Student: What is the target, and where does the binder sit on it?

Tutor: It is a bacterial sulfurtransferase of the TusA family. The starting nanobody is modelled against a loop and a neighbouring helical surface, where hydrophobic side chains lie near several glutamates. Every structure here is a prediction, and all statements about binding are inferred from those structures, not measured.

Student: Here are the sequences, each numbered sequentially, with no antibody numbering scheme.

Target: MSGSIKPNFFLDISSDFCPMTFVKTKLQLQKMASGEILEVKLSEGEPLESVPENVELDGHKIISIKPNGNDSRVLIKKA

Starting nanobody: QVQLQESGGGLVQAGGSLRLSCAASGTTISYFAFGWYRQAPGKERELVAGISDRGRAGYADSVKSRFTISRDNAKNTVYLQMNSLKPEDTAVYYCAAYDLRRGLKTYWGQGTQVTVSS

Predicted starting complex, target first:
């Protein structure tokens, strides 16, 4: 399913660290309509733990998390 | 109204240490993330350390292993321990708070000067 999903927006935060990783993600999601899909590129380690956690606390859905070289791609559905 | 007050800045010799404090008033900080920013004359403000509401910390490469951010929710205070200070660390240091429950409303302190002499 996730491989066929085309995101509406893309955000590259692979060069950011806490708190800007999830701050930038939340700001982008605030601009989106319910049901829209955001793809986030982020680094391994702390961002991969904190960004999905923070997004789910806000009520959004994590569709997938996929490795992509030294970073990961997270698909998020706006609640 | 939420207010942030930084303290602990001053003049220190290279290789020395300082501990900055960011005291919050007007709210409890349990649902806030924080960042320590710095701005040297003629430079853009840069984030050097951050801490989530759950205590996860991150650092800019230029300060990693030398600076430690921490929080004490009971004291409504966030700290920046700065060790092995270098002249390039000279800047005004600002505390920023992000209200994670109220649309990321952002609060800034007035800043505290840190000067590192060689």
């Amino acid at each position: 399913m996730s491989g066929s999903i085309k995101p509406n927006f893309f955000l590259d935060i692979s060069s950011d660290f806490c708190p800007m990783t999830f701050v930038k993600t939340k700001l982008q999601l605030q601009k989106m309509a319910s049901g829209e899909i955001l793809e986030v590129k982020l680094s391994e380690g702390e961002p991969l733990e904190s960004v999905p956690e923070n997004v789910e606390l806000d009520g959004h859905k994590i569709i997938s998390i996929k490795p992509n070289g030294n970073d990961s791609r997270v698909l998020i559905k706006k609640a | 109204q939420v207010q942030l007050q930084e303290s602990g800045g001053g003049l220190v010799q290279a290789g020395g240490s300082l501990r900055l404090s960011c005291a919050a008033s007007g709210t409890t900080i349990s649902y806030f993330a924080f960042g320590w920013y710095r701005q040297a004359p003629g430079k853009e403000r840069e984030l050097v350390a951050g801490i989530s509401d759950r205590g996860r910390a991150g650092y800019a490469d230029s300060v990693k292993s030398r600076f430690t951010i921490s929080r004490d929710n009971a004291k409504n205070t966030v700290y920046l321990q700065m060790n092995s200070l270098k002249p390039e660390d000279t800047a005004v240091y600002y505390c920023a708070a992000y209200d994670l429950r109220r649309g990321l409303k952002t609060y800034w302190g007035q800043g505290t000067q840190v000067t590192v002499s060689s």

The first round is Arg56→Leu in the binder's CDR2, where the arginine forms salt bridges with target Glu49 and Glu53. What happens?

Tutor: Predicted binding is weaker, so the starting design remains the parent sequence, the best so far and the basis for the next mutation. The variant cannot be placed reliably. Leucine has no charge to pair with the glutamates, and this arrangement probably depends on that pairing.

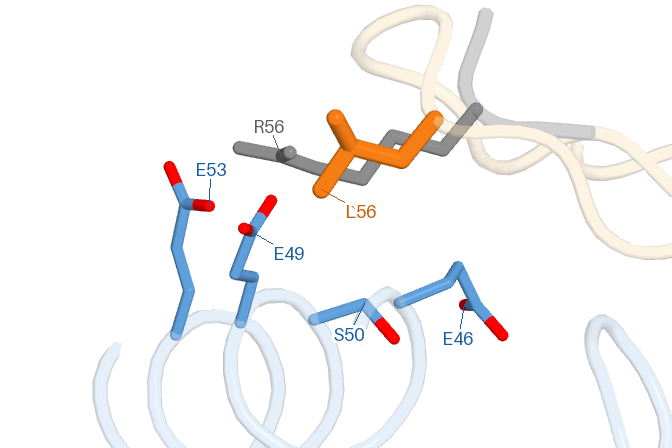
Arg56→Leu, with the old side chain in gray, the new one in orange and target Glu46, Glu49, Ser50 and Glu53 in blue. These views use one predicted model apiece and draw its polar contacts as dashes; the description keeps to bonds found in a majority of the models.

Student: Next come Ala33→Asp in CDR1 and Arg54→Tyr in CDR2. Ala33 rests on target Phe22, while Arg54 lies against target Glu53 and forms a salt bridge with it.

Tutor: The pair is far less likely to bind, by the model, and is dropped. No dependable pose emerges. Putting a charge against an aromatic ring and removing a salt bridge could both hurt, but their effects cannot be separated.

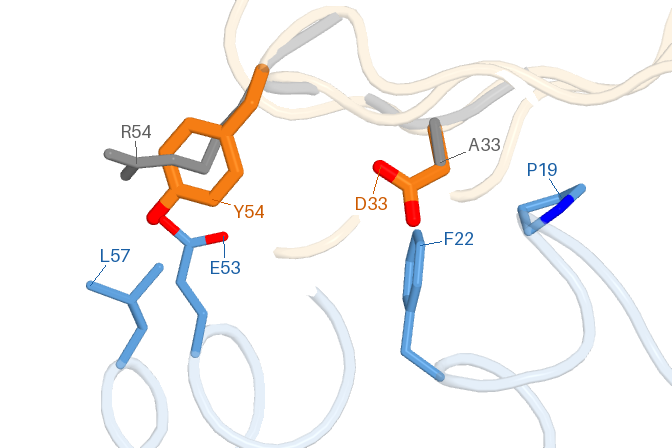
Ala33→Asp and Arg54→Tyr, overlaid on the earlier pose, with target Pro19, Phe22, Glu53 and Leu57.

Student: What about Gly58→Asp in CDR2 with Leu100→Ser in CDR3? The glycine grazes target Phe17 and Cys18, and the leucine packs against target Phe22.

Tutor: Predicted affinity decreases sharply, and the parent sequence stays. The binder's placement is uncertain. Aspartate may crowd the target loop, while serine offers much less hydrophobic surface than leucine; either could be responsible.

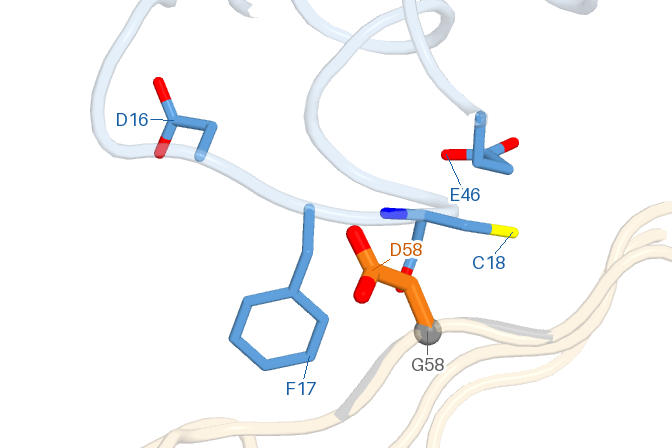
Gly58→Asp, overlaid on the earlier pose, with target Asp16, Phe17, Cys18 and Glu46.

Student: And Gly58→Arg alone, at that same light contact with target Phe17 and Cys18?

Tutor: It is far inferior by the score and is discarded. There is no convincing pose to inspect, but a long side chain plausibly cannot fit where glycine lets the backbone approach the target.

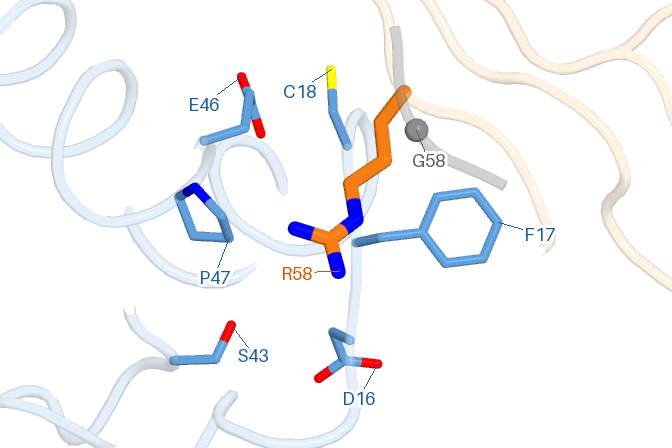
Gly58→Arg with target Asp16, Phe17, Cys18, Ser43, Glu46 and Pro47.

Student: This round combines Ser52→Asp in CDR2 and Arg102→Gly in CDR3. Ser52 sits against target Phe22, and Arg102 has no consistent partner.

Tutor: Predicted binding is stronger, and both mutations enter the parent sequence. Asp52 packs against target Cys18, Gly102 makes no lasting contact, and binder Ala33 leaves target Phe22. Asp52 also lies near the like charge of target Glu46, normally a drawback. The contacts do not explain the gain, and neither mutation can take sole credit.

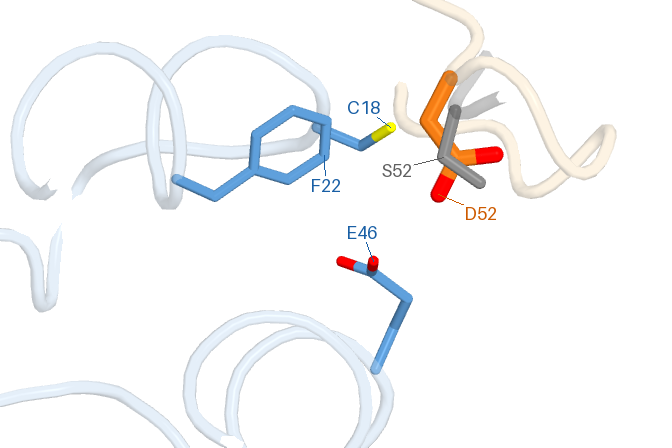
Ser52→Asp with target Cys18, Phe22 and Glu46.

Student: In CDR3, Leu104 lies against target Val23, Lys26 and Leu27. How does Leu104→Ile fare?

Tutor: Predicted affinity is about unchanged, so leucine stays. The pose shifts, leaving Ile104 just brushing target Lys31. Binder Ala33 moves from target Pro19 to Val23, framework Tyr37 hydrogen-bonds to target Lys24, and framework Leu47 reaches target Asp16. Binder Asp52 leaves target Cys18 and Glu46. The gains and losses may roughly cancel.

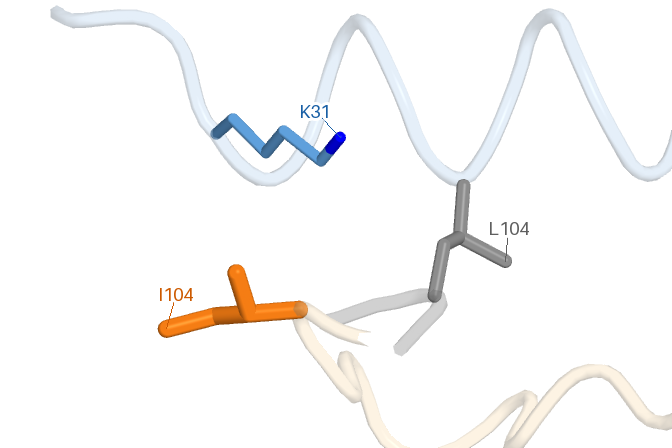
Leu104→Ile with target Lys31, the old binder superimposed on the new pose.

Student: Now Arg56→Leu is made in the current parent sequence, where the arginine packs against target Glu46 and Ser50 and forms a salt bridge with Glu53.

Tutor: This time the variant is expected to be a stronger binder, and Leu56 is carried forward. It only skims target Cys18 and Pro19, and the pose shifts with the same changes at binder Ala33, Tyr37, Leu47 and Asp52 as in the previous round. Since that round was neutral, those changes alone may not explain the gain. Perhaps Arg56 becomes dispensable once Asp52 and Gly102 are present: one mutation can have opposite effects in different backgrounds.

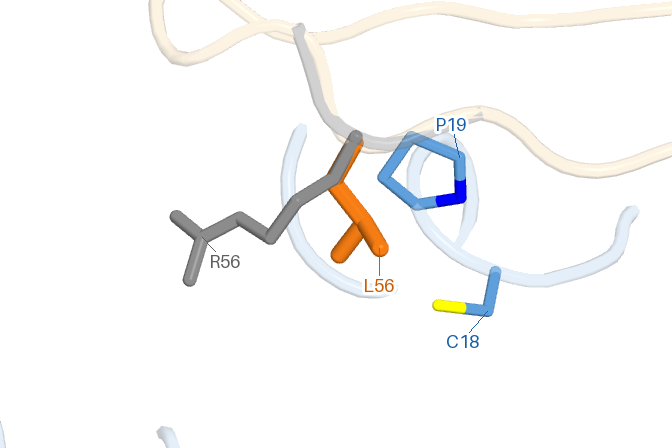
Arg56→Leu with target Cys18 and Pro19, the old binder superimposed on the new pose.

Student: What does Thr106→Asp do? This CDR3 threonine has no regular contact with the target.

Tutor: It is superior by the score and joins the parent sequence. Asp106 has no regular contact either, and binder Tyr98 loses its packing against target Lys24, so the contacts offer no explanation. A negative charge might suit the site's lysines from a distance, but that is conjecture.

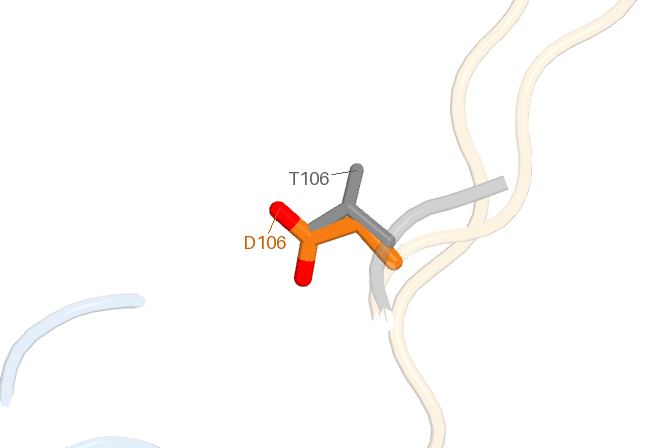
Thr106→Asp, with no target residue near enough to draw.

Student: Then Arg101→Leu, also in CDR3, where the arginine lightly touches target Gln30?

Tutor: Predicted binding is much the same, and Arg101 is retained. Leucine finds no steady partner, which suggests that this side chain contributes little to the interface.

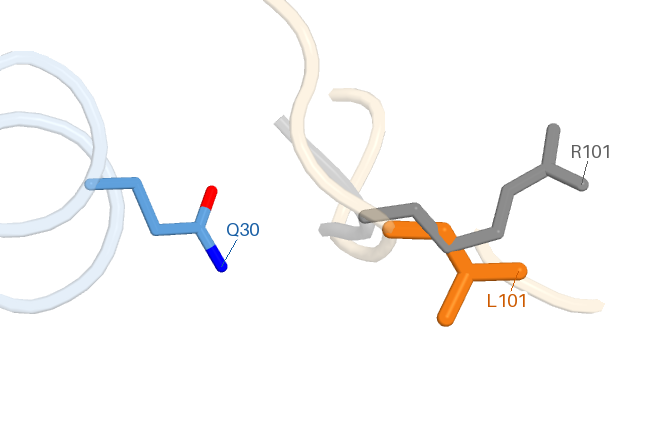
Arg101→Leu with target Gln30.

Student: Binder Leu100 now packs against target Val23, and its backbone hydrogen-bonds to target Gln30. What comes of Leu100→Tyr?

Tutor: Predicted affinity decreases greatly, so leucine remains. Tyrosine keeps both interactions and adds packing against target Lys26, leaving the loss unexplained by contacts. The larger, flat ring may fit less comfortably; touching more of the target is no guarantee of improvement.

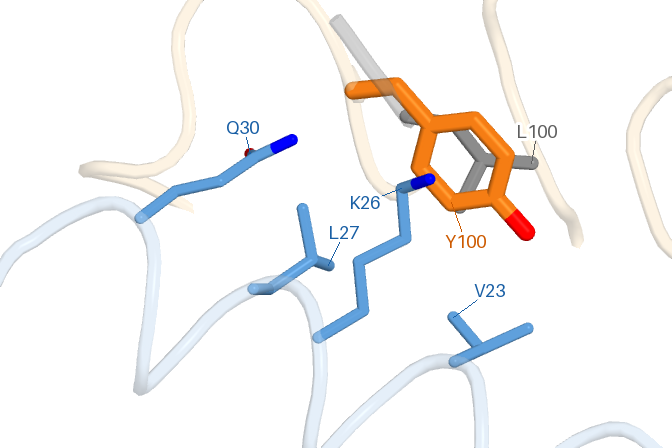
Leu100→Tyr with target Val23, Lys26, Leu27 and Gln30.

Student: How about Ala33→Ile in CDR1, where alanine rests on target Val23?

Tutor: By the model, it is far less likely to bind, and it is set aside. The complex has no well-defined arrangement. A methyl group probably fills the available space, so a branched side chain would push the surfaces apart despite being hydrophobic.

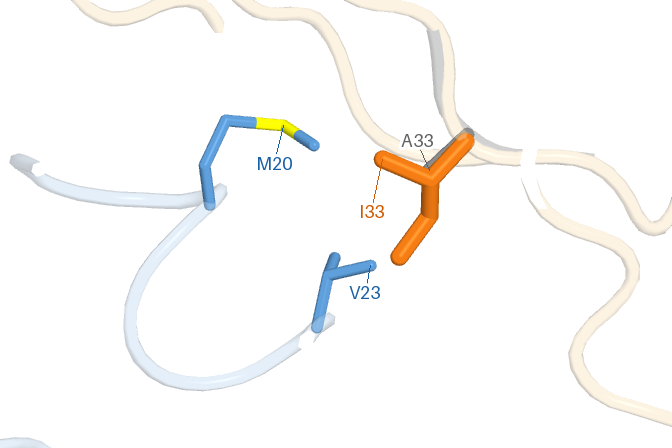
Ala33→Ile, overlaid on the earlier pose, with target Met20 and Val23.

Student: Next are Phe34→Tyr in CDR1 and Gly58→Leu. Phe34 grazes target Met20, and Gly58 now skims target Phe17, Cys18 and Pro19.

Tutor: Predicted binding is much weaker, and neither is kept. No trustworthy pose results. Crowding at position 58 would agree with the arginine result, although the added hydroxyl at 34 could contribute.

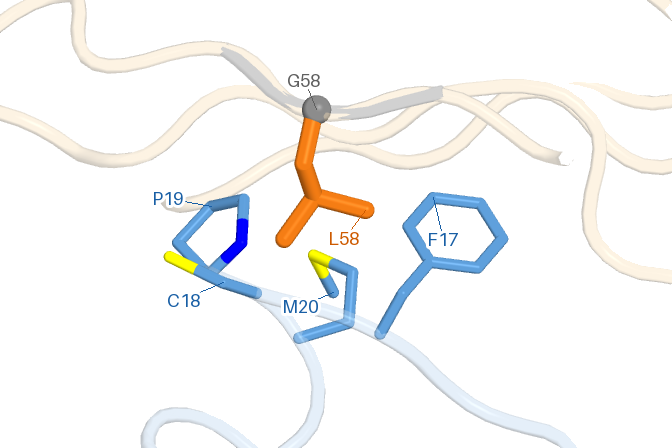
Gly58→Leu, overlaid on the earlier pose, with target Phe17, Cys18, Pro19 and Met20.

Student: In CDR2, Asp52 now lies against target Pro19. What happens with Asp52→Val?

Tutor: The variant is inferior by the score, so aspartate stays. Valine still meets Pro19, and binder Leu56 gains packing there too, so the contacts do not account for the decline. Aspartate may better suit the loop's shape or a partly exposed position.

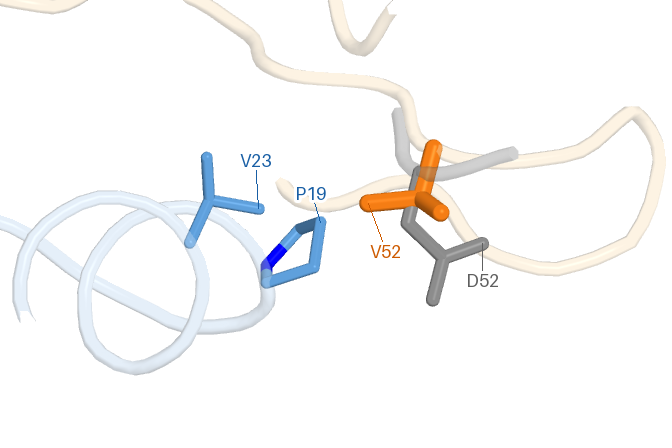
Asp52→Val with target Pro19 and Val23.

Student: What of Gly58→Ala with Leu100→Gly? Gly58 brushes target Phe17, Cys18 and Pro19, while Leu100 meets target Val23 and bonds to Gln30 through its backbone.

Tutor: This is expected to be a much weaker binder, and the parent sequence stands. It adopts a different pose, with Ala58 lightly touching target Met20, Val23, Lys24 and Leu27, and Gly100 lacking stable contact. Even a methyl may be too much at 58, but losing the leucine could equally be the cause.

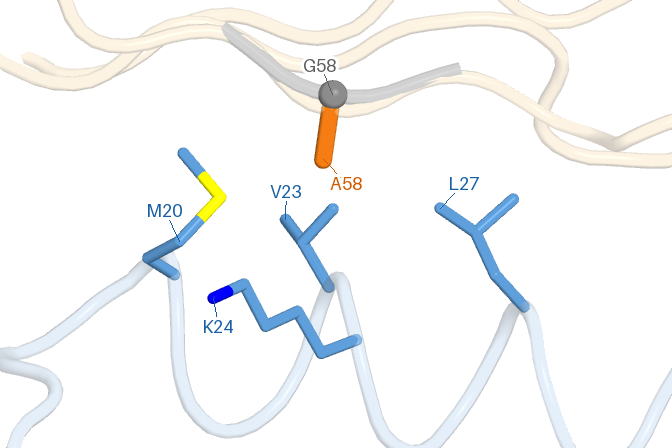
Gly58→Ala with target Met20, Val23, Lys24 and Leu27, the old binder superimposed on the new pose.

Student: And Gly58→Thr by itself, beside target Phe17, Cys18 and Pro19?

Tutor: Predicted affinity decreases steeply, and glycine remains. The model finds no reliable placement. Both long arginine and compact threonine fare badly as single mutations, which points to a lack of room or a backbone shape that needs glycine.

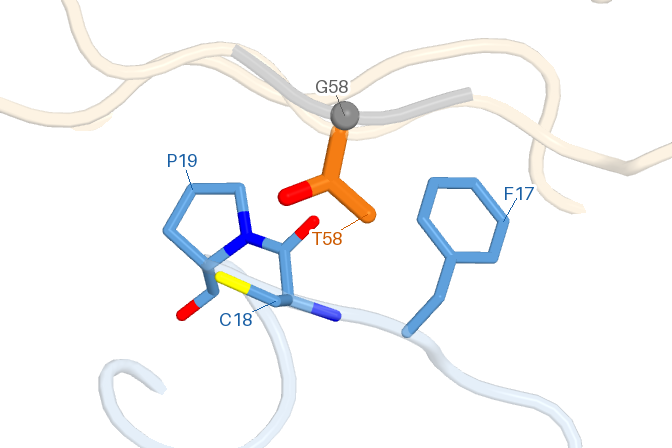
Gly58→Thr, overlaid on the earlier pose, with target Phe17, Cys18 and Pro19.

Student: This round pairs Asp99→Gln and Gly102→Leu in CDR3. Asp99 just reaches target Leu27, and the Gly102 backbone now hydrogen-bonds to target Gln30.

Tutor: The pair is far inferior by the score and is not adopted. Gln99 keeps the faint contact with Leu27, but Leu102 merely brushes Gln30, without the hydrogen bond. Glycine may permit the turn that presents the backbone to the target, though the change at 99 could also disturb the loop.

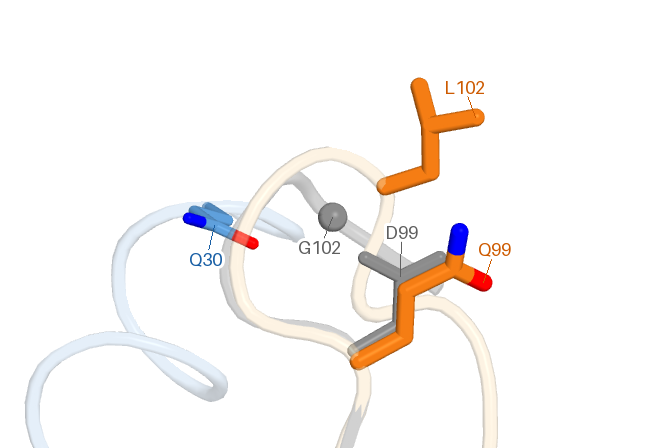
Gly102→Leu and Asp99→Gln with target Gln30.

Student: What about Phe34→Arg in CDR1, where phenylalanine has that slight contact with target Met20?

Tutor: Predicted binding is weaker, so phenylalanine stays. Arg34 also grazes Met20. In CDR3, the backbone hydrogen bonding to target Gln30 passes from Leu100 to Asp99 and Gly103, and Leu100 gains packing against target Lys26. The effect may be indirect, with Phe34 helping to support the shape of CDR3.

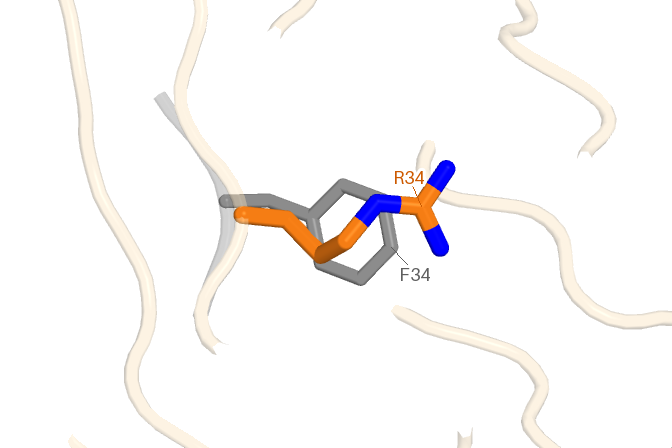
Phe34→Arg, with no target residue near enough to draw.

Student: Which design comes out best overall?

Tutor: The one carrying Ser52→Asp, Arg56→Leu, Arg102→Gly and Thr106→Asp. It is expected to be a far stronger binder than the start, although confidence in its predicted interface is only moderate.

Its sequence is: QVQLQESGGGLVQAGGSLRLSCAASGTTISYFAFGWYRQAPGKERELVAGIDDRGLAGYADSVKSRFTISRDNAKNTVYLQMNSLKPEDTAVYYCAAYDLRGGLKDYWGQGTQVTVSS

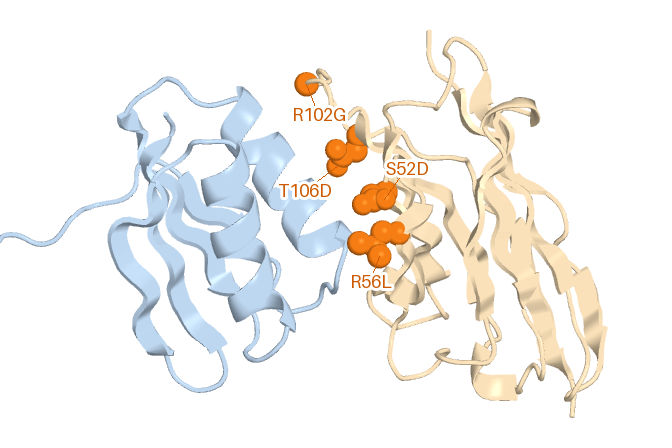
The whole final complex, with the target in pale blue, the binder in pale orange and side chains that differ from the start as orange spheres.

Student: So what does this target want from a binder?

Tutor: The predictions favor closely fitted hydrophobic packing, supported by hydrogen bonds. From the framework, Leu47 covers target Asp16, Phe17 and Met20, Ala60 meets target Phe17, and Tyr37 hydrogen-bonds to target Lys24. The binder's aromatic Tyr98 spans target Met20, Val23 and Leu27, while its small Ala33 and aliphatic Leu100 also rest on Val23. The backbones of binder Leu100 and Gly102 hold target Gln30.

They also favor glycine at binder position 58, aspartate over valine at 52 beside target Pro19, and aspartate at 106 despite its lack of steady contact. Leucine at 56 is preferred only in the background containing Asp52 and Gly102. They argue against any of the side chains tried at 58, extra bulk at 33 or 100, and arginine at 34. More tentatively, since the evidence comes from paired mutations, they discourage shrinking Leu100 or replacing Gly102 with a bulky residue.